# Mutating a minibinder against 2-isopropylmalate synthase

The target is 2-isopropylmalate synthase.

Target sequence: MAQTLTLTTVLEPRGPAAAVIFTDEQVAELGAGKKAFPVTVRIGDATLGARLARMGGENLIGFSKAARTTLGVAIGDTVDITIAVDDAPREVEIPPALAEALDADPVAKTAFDALAYSRRKEHARSVADAKKDETRARRVVAVLSALAEK

Starting binder: SGEEEEANELDNRMIAEMMNAELRRRGEVEEVDLNDPEIRAVVEAARPVARKYTEPIRTGKAPPTNLMRAIAMHAVKRGVEAIERLWRRRRQ

The two are predicted to dock like this:
């Protein structure tokens, strides 16, 4: 599932801040069932950490004065904005075979948990995509070997 | 407890035999000596992981799976590598 959304929209006033407003459909597409989550916002070459949340019946990302300065935008601007979900709120779903191997090996478990989300997701997918038990076991060992590299 | 120590020692012997098989595959003639404290430490370091395989065999409660064997063999091979490094250092 894609965890990125790009749109052209208006930076609308909301009290002392500005906001970009999202439909329920856009939030559902981006959040994988969640209604509030951290994001990375990109406008042009500028990026900023932010949070999509529901407030006053609206789905929005708020932009403080500091954020608007960082992004080089003003209230009322039409912007081309890219939203990527930061650090999916849930852990990567670990296939049973990989979970069994990590449970048996605390050093490997610690190394796995220290990996960035995208790396953990790649390893989990590799094991999950195996169709045969022997292939799955080899891929589990490959994960363990990669975790042991210094 | 005495039962725990006995199970650990049985697992140590099974792990040593697995390491001996791997050493023989690599062309080594020396075997794991569990009376050697440094060698014993290597075996004991592998035991928590290798137990995934040795415990079902020792207890007979369930047949070991290919996954259990693969996990254990990974730990065994890392232990063999450590033993080979130790032997090289001792020969210098």
């Amino acid at each position: 599932m894609a965890q990125t959304l790009t749109l052209t929209t208006v930076l609308e006033p909301r009290g002392p801040a500005a906001a970009v407003i999202f439909t329920d459909e856009q939030v559902a597409e981006l959040g994988a069932g969640k209604k509030a989550f951290p994001v990375t916002v990109r406008i042009g070459d500028a990026t900023l950490g932010a949070r999509l949340a529901r407030m006053g019946g609206e789905n929005l990302i708020g932009f403080s004065k500091a954020a608007r300065t960082t992004l080089g935008v003003a209230i009322g601007d039409t912007v081309d904005i890219t939203i990527a979900v930061d650090d999916a709120p849930r852990e990567v779903e670990i296939p049973p075979a990989l979970a069994e191997a990590l449970d048996a090996d605390p050093v490997a478990k610690t190394a796995f948990d220290a990996l960035a989300y995208s790396r953990r997701k790649e390893h989990a997918r590799s094991v999950a995509d195996a169709k045969k038990d022997e292939t799955r076991a080899r891929r589990v060992v490959a994960v363990l070997s990669a975790l042991a590299e210094k | 407890s005495g039962e725990e120590e006995e199970a650990n020692e049985l697992d140590n012997r099974m792990i040593a035999e697995m390491m001996n098989a791997e050493l023989r595959r690599r062309g080594e003639v020396e075997e794991v000596d569990l009376n050697d404290p440094e060698i014993r430490a290597v075996v004991e370091a592998a035991r928590p992981v290798a137990r995934k395989y040795t415990e079902p065999i020792r207890t007979g409660k369930a047949p070991p799976t290919n996954l259990m064997r693969a996990i254990a063999m990974h730990a065994v091979k890392r232990g063999v590598e450590a033993i080979e490094r130790l032997w090289r250092r001792r020969r210098q």

Nothing here is measured in a laboratory: all structures and all effects on binding are a model's predictions.

## Variant 1

Problem: In the starting design, which is the first baseline, N66 on the binder's third helix only grazes target E134 and A137. What does N66→I do?

Solution: The variant ranks far higher and becomes the baseline. I66 packs against target E134. A nonpolar side chain probably fits the carbon stem of that glutamate better than a polar amide does.

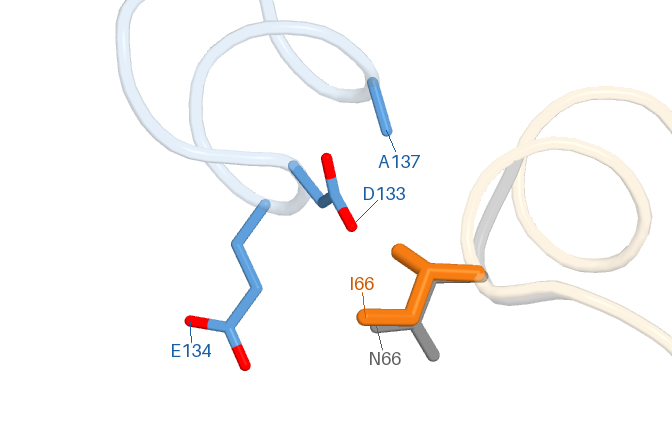
N66→I beside target D133, E134 and A137, with the old side chain in gray, the new one in orange and target residues in blue. Each close-up shows one of several predicted models, with close polar atoms joined by dashes; some don't hold up in repeat predictions, and the text doesn't count them.

## Variant 2

Problem: Binder L67, on helix 3, nestles against target A97, E100, A137 and V140. How does L67→I compare?

Solution: It ranks far lower, so L67 stays. The model cannot place this binder reliably, leaving no new contacts to inspect. Isoleucine matches leucine in size but branches nearer the backbone, which suggests that shape matters here as well as hydrophobicity.

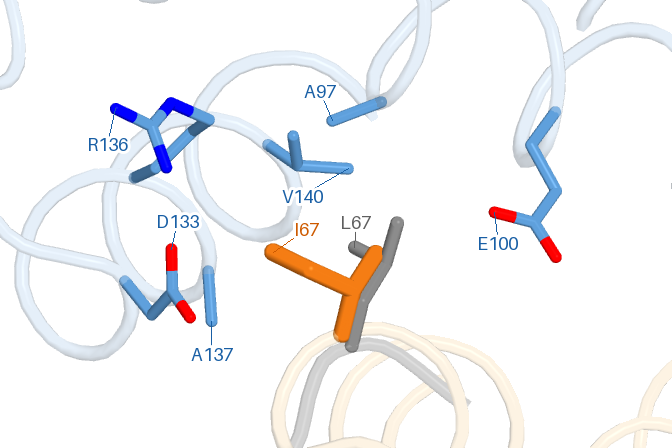
L67→I among target A97, E100, A137 and V140.

## Variant 3

Problem: A70, on binder helix 3, lightly touches target A137 and V141. What follows from A70→L?

Solution: The design falls far below the baseline, which keeps A70. L70 packs against target A137, and its neighbors shift: binder V49 gains packing with target A104, binder I66 with target D133, and binder H74 with target V141, while binder L67 loses target E100. The added bulk may push the helix out of its preferred seat, despite the extra contacts.

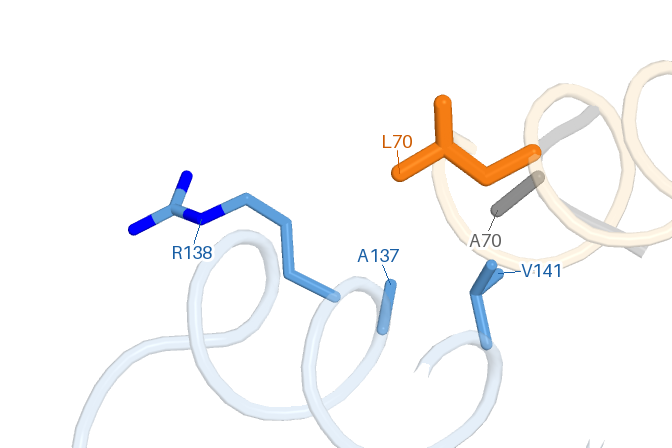
A70→L near target A137, R138 and V141.

## Variant 4

Problem: On helix 3, binder L67 rests on target A97, E100, A137 and V140, and binder A70 brushes target A137 and V141. Where does L67→V + A70→V rank?

Solution: Far lower, and neither mutation is kept. No dependable bound arrangement emerges. Valine shortens one side chain, widens the other and is less comfortable in a helix than either original residue; any of these could contribute.

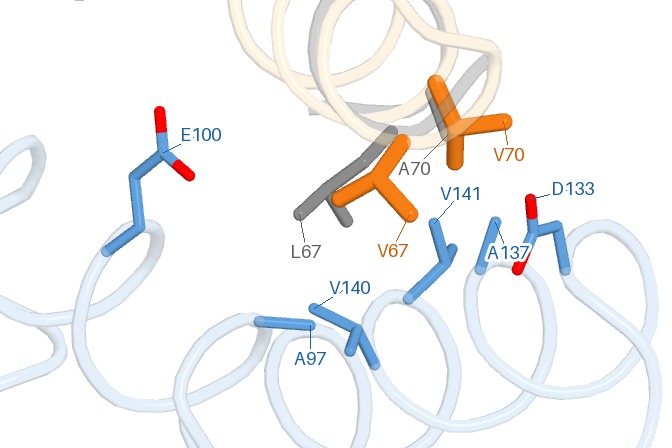
L67→V + A70→V with target A97, E100, A137, V140 and V141.

## Variant 5

Problem: Consider I66→V + L67→R + I71→W + R78→L, all on binder helix 3. In the baseline, I66 meets target E134, L67 the patch around target V140, and I71 target E100 and A101, while R78 skims target A148. What happens?

Solution: The set ranks far lower and is dropped. Its placement on the target is uncertain. A charge at 67 and a large ring at 71 are plausible causes, but no mutation can be blamed individually.

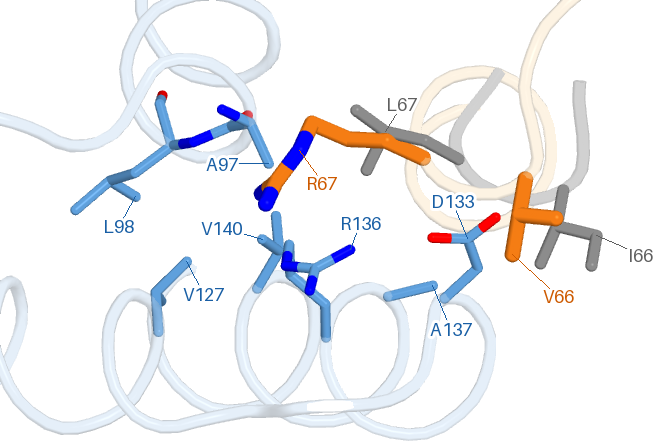
I66→V + L67→R, overlaid on the baseline pose, near target A97, D133, A137 and V140.

## Variant 6

Problem: Neither A16 on binder helix 1 nor Y53 on helix 2 keeps a consistent contact with the target. What is the effect of A16→E + Y53→F?

Solution: The ranking is essentially unchanged, and the baseline stands. E16 and F53 also form no lasting target contact, which probably explains why the pair makes so little difference.

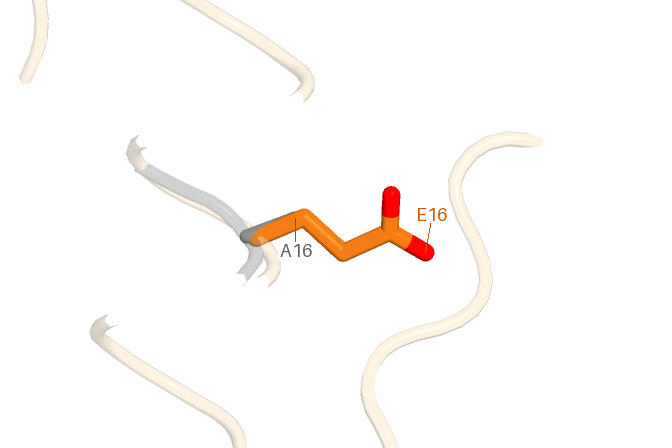
A16→E, with no target residue near enough to draw.

## Variant 7

Problem: Binder R78, further along helix 3, just reaches target A148. How does R78→D fare?

Solution: This mutation ranks far lower, and R78 is retained. The model finds no convincing complex. The faint original contact does not explain so large a drop. Possibly a negative charge is unwelcome near a site with several acidic residues, or aspartate weakens the helix.

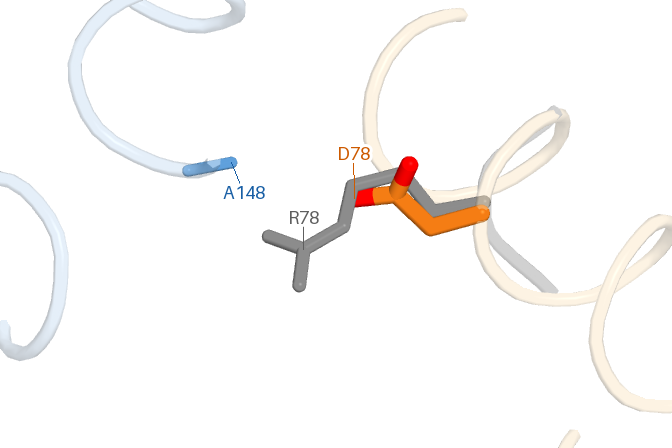
R78→D, overlaid on the baseline pose, beside target A148.

## Variant 8

Problem: Along binder helix 3, A70 grazes target A137 and V141, I71 lies against target E100 and A101, H74 against target L144 and S145, and R78 brushes target A148. What comes of A70→E + I71→M + H74→L + R78→E?

Solution: A far lower rank leaves the baseline in place, and the binding geometry is unresolved. The glutamates would face nonpolar target side chains, a possible cost that cannot be separated from the changes at 71 and 74.

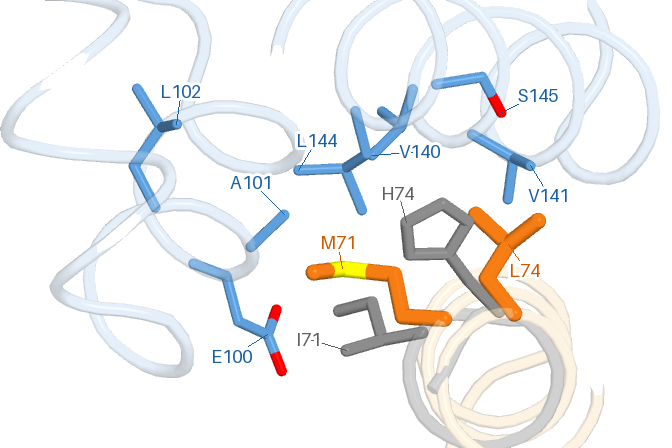
I71→M + H74→L, overlaid on the baseline pose, with target E100, A101, L144 and S145.

## Variant 9

Problem: Binder L67, A70, I71 and H74 form a stripe on helix 3 that faces target residues including A97, A101, A137, V140 and L144. How does L67→K + A70→W + I71→N + H74→L rank?

Solution: It comes out far lower and is set aside. No trustworthy pose is predicted. Lysine and asparagine would bring polar groups onto a largely nonpolar surface, and tryptophan may crowd position 70 as leucine seems to.

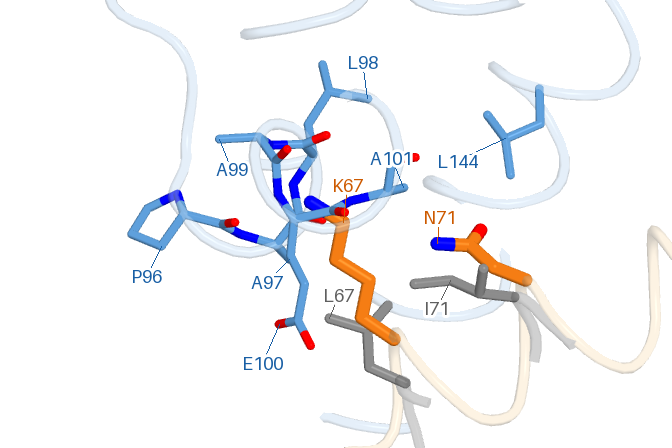
L67→K + I71→N, overlaid on the baseline pose, near target A97, E100, A101 and L144.

## Variant 10

Problem: Binder I66, on helix 3, leans on target E134. What does I66→E change?

Solution: The variant ranks far lower, so I66 remains. E66 makes only glancing contact with target D133, E134 and A137. Lost nonpolar packing and repulsion from the acidic pair are likely reasons.

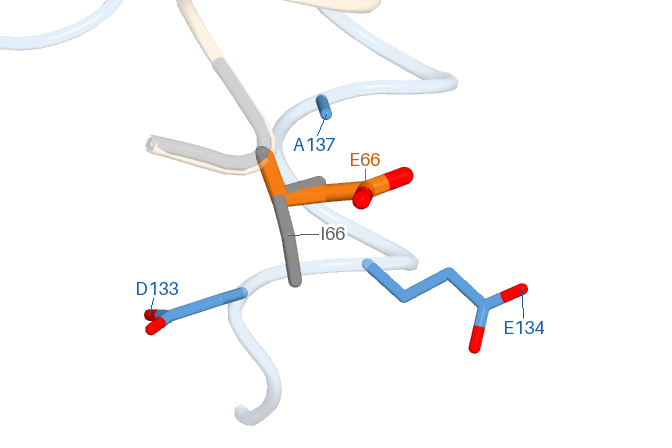
I66→E beside target D133, E134 and A137.

## Variant 11

Problem: V49, on binder helix 2, packs against target loop residue D105. On helix 3, L67 covers the patch around target V140, A70 skims target A137 and V141, and I71 meets target E100 and A101. What about V49→A + L67→E + A70→F + I71→W?

Solution: Together they rank far lower, and none carries forward. The model settles on no clear placement. Glutamate at 67 would sit among nonpolar groups and near target E100, while the aromatic rings may be too large to fit between the helices.

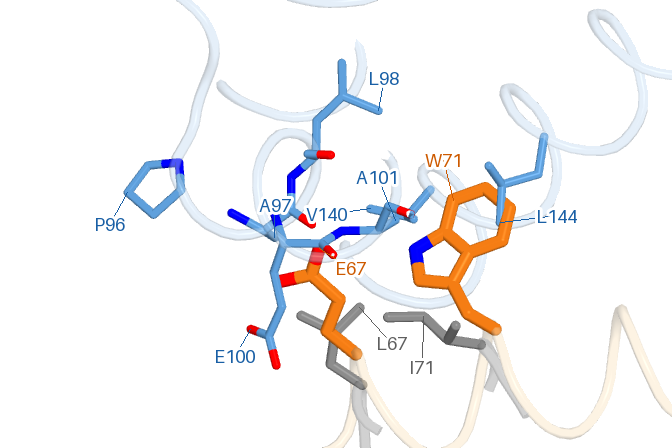
L67→E + I71→W, overlaid on the baseline pose, with target A97, E100, A101 and V140.

## Variant 12

Problem: K52, on binder helix 2, packs against target E100 and A104 and forms a salt bridge with E100. Binder M68, on helix 3, brushes the same glutamate. Where does K52→S + M68→Q land?

Solution: It ranks higher, and both mutations join the baseline. S52 has no persistent target contact, while Q68 still grazes target E100. The contacts do not explain the gain, and neither mutation is tested alone. The salt bridge appears dispensable, perhaps because water competes well for exposed charges.

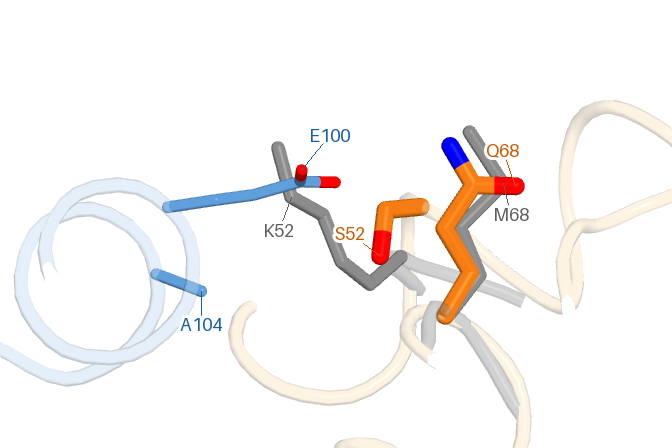
K52→S + M68→Q near target E100 and A104.

## Variant 13

Problem: Binder V49, on helix 2, rests against target D105, and binder Q68, on helix 3, lightly touches target E100. How does V49→A + Q68→R compare?

Solution: The pair ranks lower, so V49 and Q68 stay. A49 forms a backbone-to-backbone hydrogen bond with target A104, and R68 makes a salt bridge with target E100. These polar contacts may fail to repay the loss of valine's packing, though either mutation could be responsible.

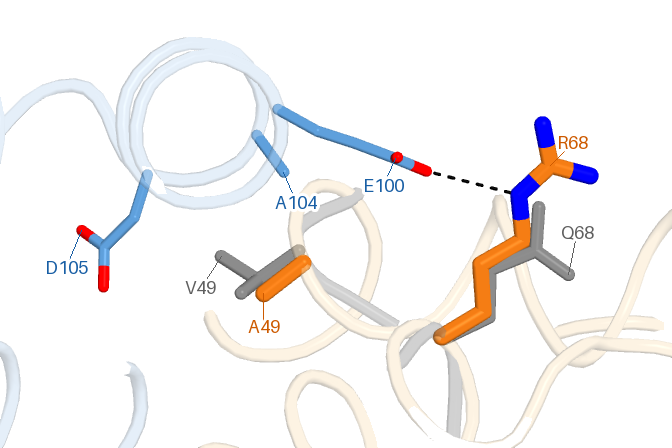
V49→A + Q68→R with target E100, A104 and D105.

## Variant 14

Problem: On binder helix 3, I66 contacts target E134, L67 the patch around target V140, I71 target A101, and H74 target V141, L144 and S145. What results from I66→R + L67→M + I71→Y + H74→M?

Solution: The rank is far lower, and the baseline holds. No reliable pose shows whether R66 pairs with a nearby target acid. Reshaping so much of the helix face probably spoils its fit.

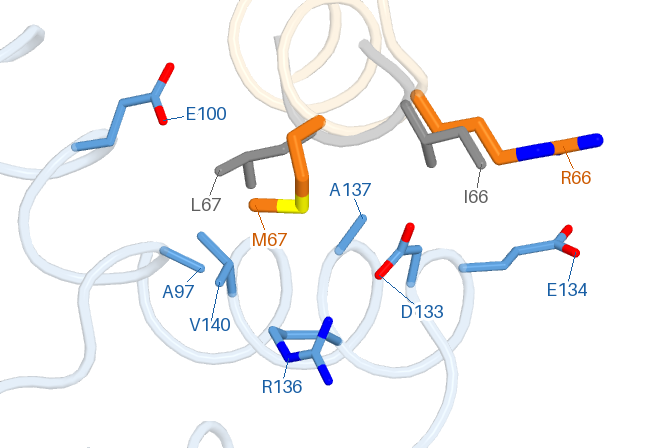
I66→R + L67→M, overlaid on the baseline pose, near target A97, E100, E134 and V140.

## Variant 15

Problem: P48, on binder helix 2, grazes target A104. On helix 3, I66 meets target E134, L67 the patch around target V140, and A70 just reaches target A137 and V141. How does P48→D + I66→K + L67→E + A70→G do?

Solution: This combination ranks far lower and is discarded. Its bound position cannot be assigned with confidence. Charges replace nonpolar packing at 66 and 67, and glycine tends to loosen helices, so several causes are possible.

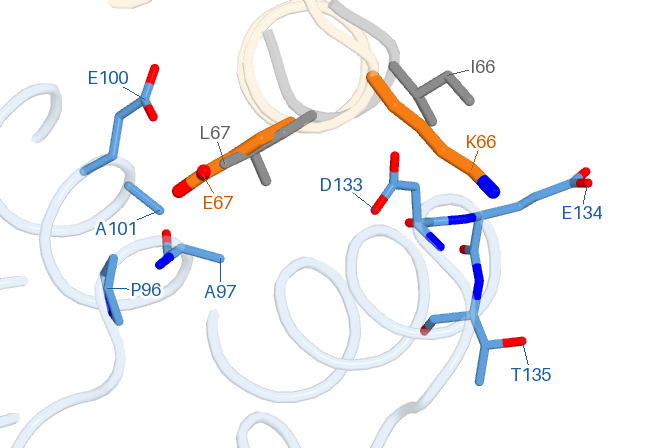
I66→K + L67→E, overlaid on the baseline pose, with target A97, E100, D133 and E134.

## Variant 16

Problem: Binder I66, on helix 3, packs against target E134. With S52 and Q68 now present, what does restoring the starting residue through I66→N do?

Solution: It sends the design far lower, and I66 is kept. N66 only brushes target A137. This mirrors variant 1 and supports the inference that nonpolar packing at 66 matters in both backgrounds.

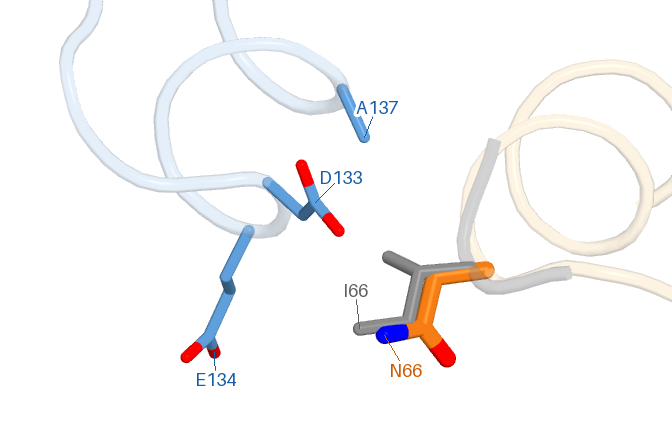
I66→N beside target D133, E134 and A137.

## Variant 17

Problem: Binder V29, in a loop, and P56, on helix 2, have no regular target contact. Binder P48 skims target A104, and binder I66 lies on target E134. Where does V29→P + P48→V + P56→A + I66→V rank?

Solution: Higher, making it the new baseline. V66 preserves the packing with target E134, V48 still grazes target A104, and P29 and A56 make no sustained contact. These contacts offer no clear explanation. Removing prolines from a helix and adding one to a loop may steady the binder's fold, but no single mutation can be credited.

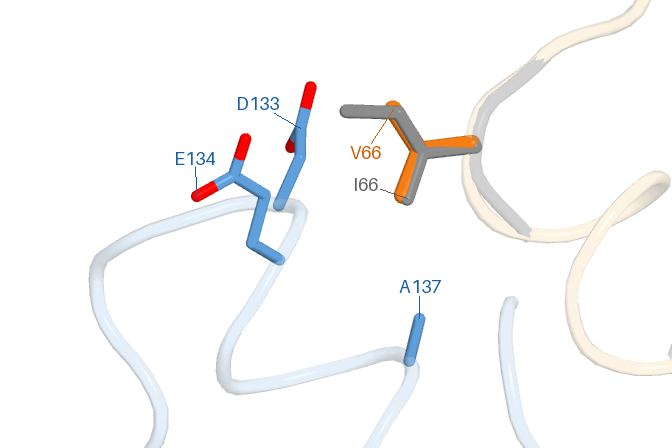
I66→V beside target D133, E134 and A137.

## What the target wants from a binder

Variant 17 is the best design overall and ranks far higher than the start, from which it differs by V29→P + P48→V + K52→S + P56→A + N66→V + M68→Q. Its interface is predicted with confidence.

Final binder: SGEEEEANELDNRMIAEMMNAELRRRGEPEEVDLNDPEIRAVVEAARVVARSYTEAIRTGKAPPTVLQRAIAMHAVKRGVEAIERLWRRRRQ

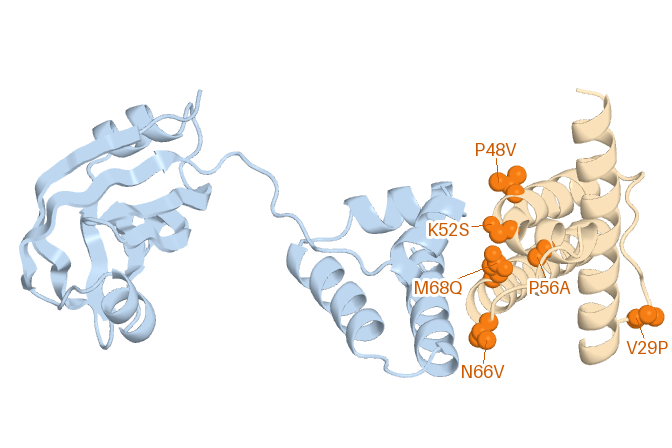
The whole final complex, with the target in pale blue, the binder in pale orange and side chains that differ from the start as orange spheres.

The predictions favor a closely fitted, mostly nonpolar face on binder helix 3. The clearest preferences are a branched hydrophobic residue at 66 against target E134, either isoleucine or valine; leucine at 67 against target A97, E100, A137 and V140; and a small alanine at 70. Arginine at 78, which packs against target A148 in the final design, is strongly preferred to aspartate.

Binder I71 on target A101 and binder H74 on target V141, L144 and S145 complete that face. From helix 2, V49 rests on target D105, and R51 hydrogen-bonds to the backbone of target A104. The case for these side chains is less direct, since 49, 71 and 74 change only in combinations and 51 never changes.

For predicted binding, avoid asparagine or glutamate at 66, even a conservative swap to isoleucine at 67, bulk at 70 and an acid at 78. A salt bridge to target E100 appears unnecessary, and the predictions give no reason to trade nonpolar packing for one.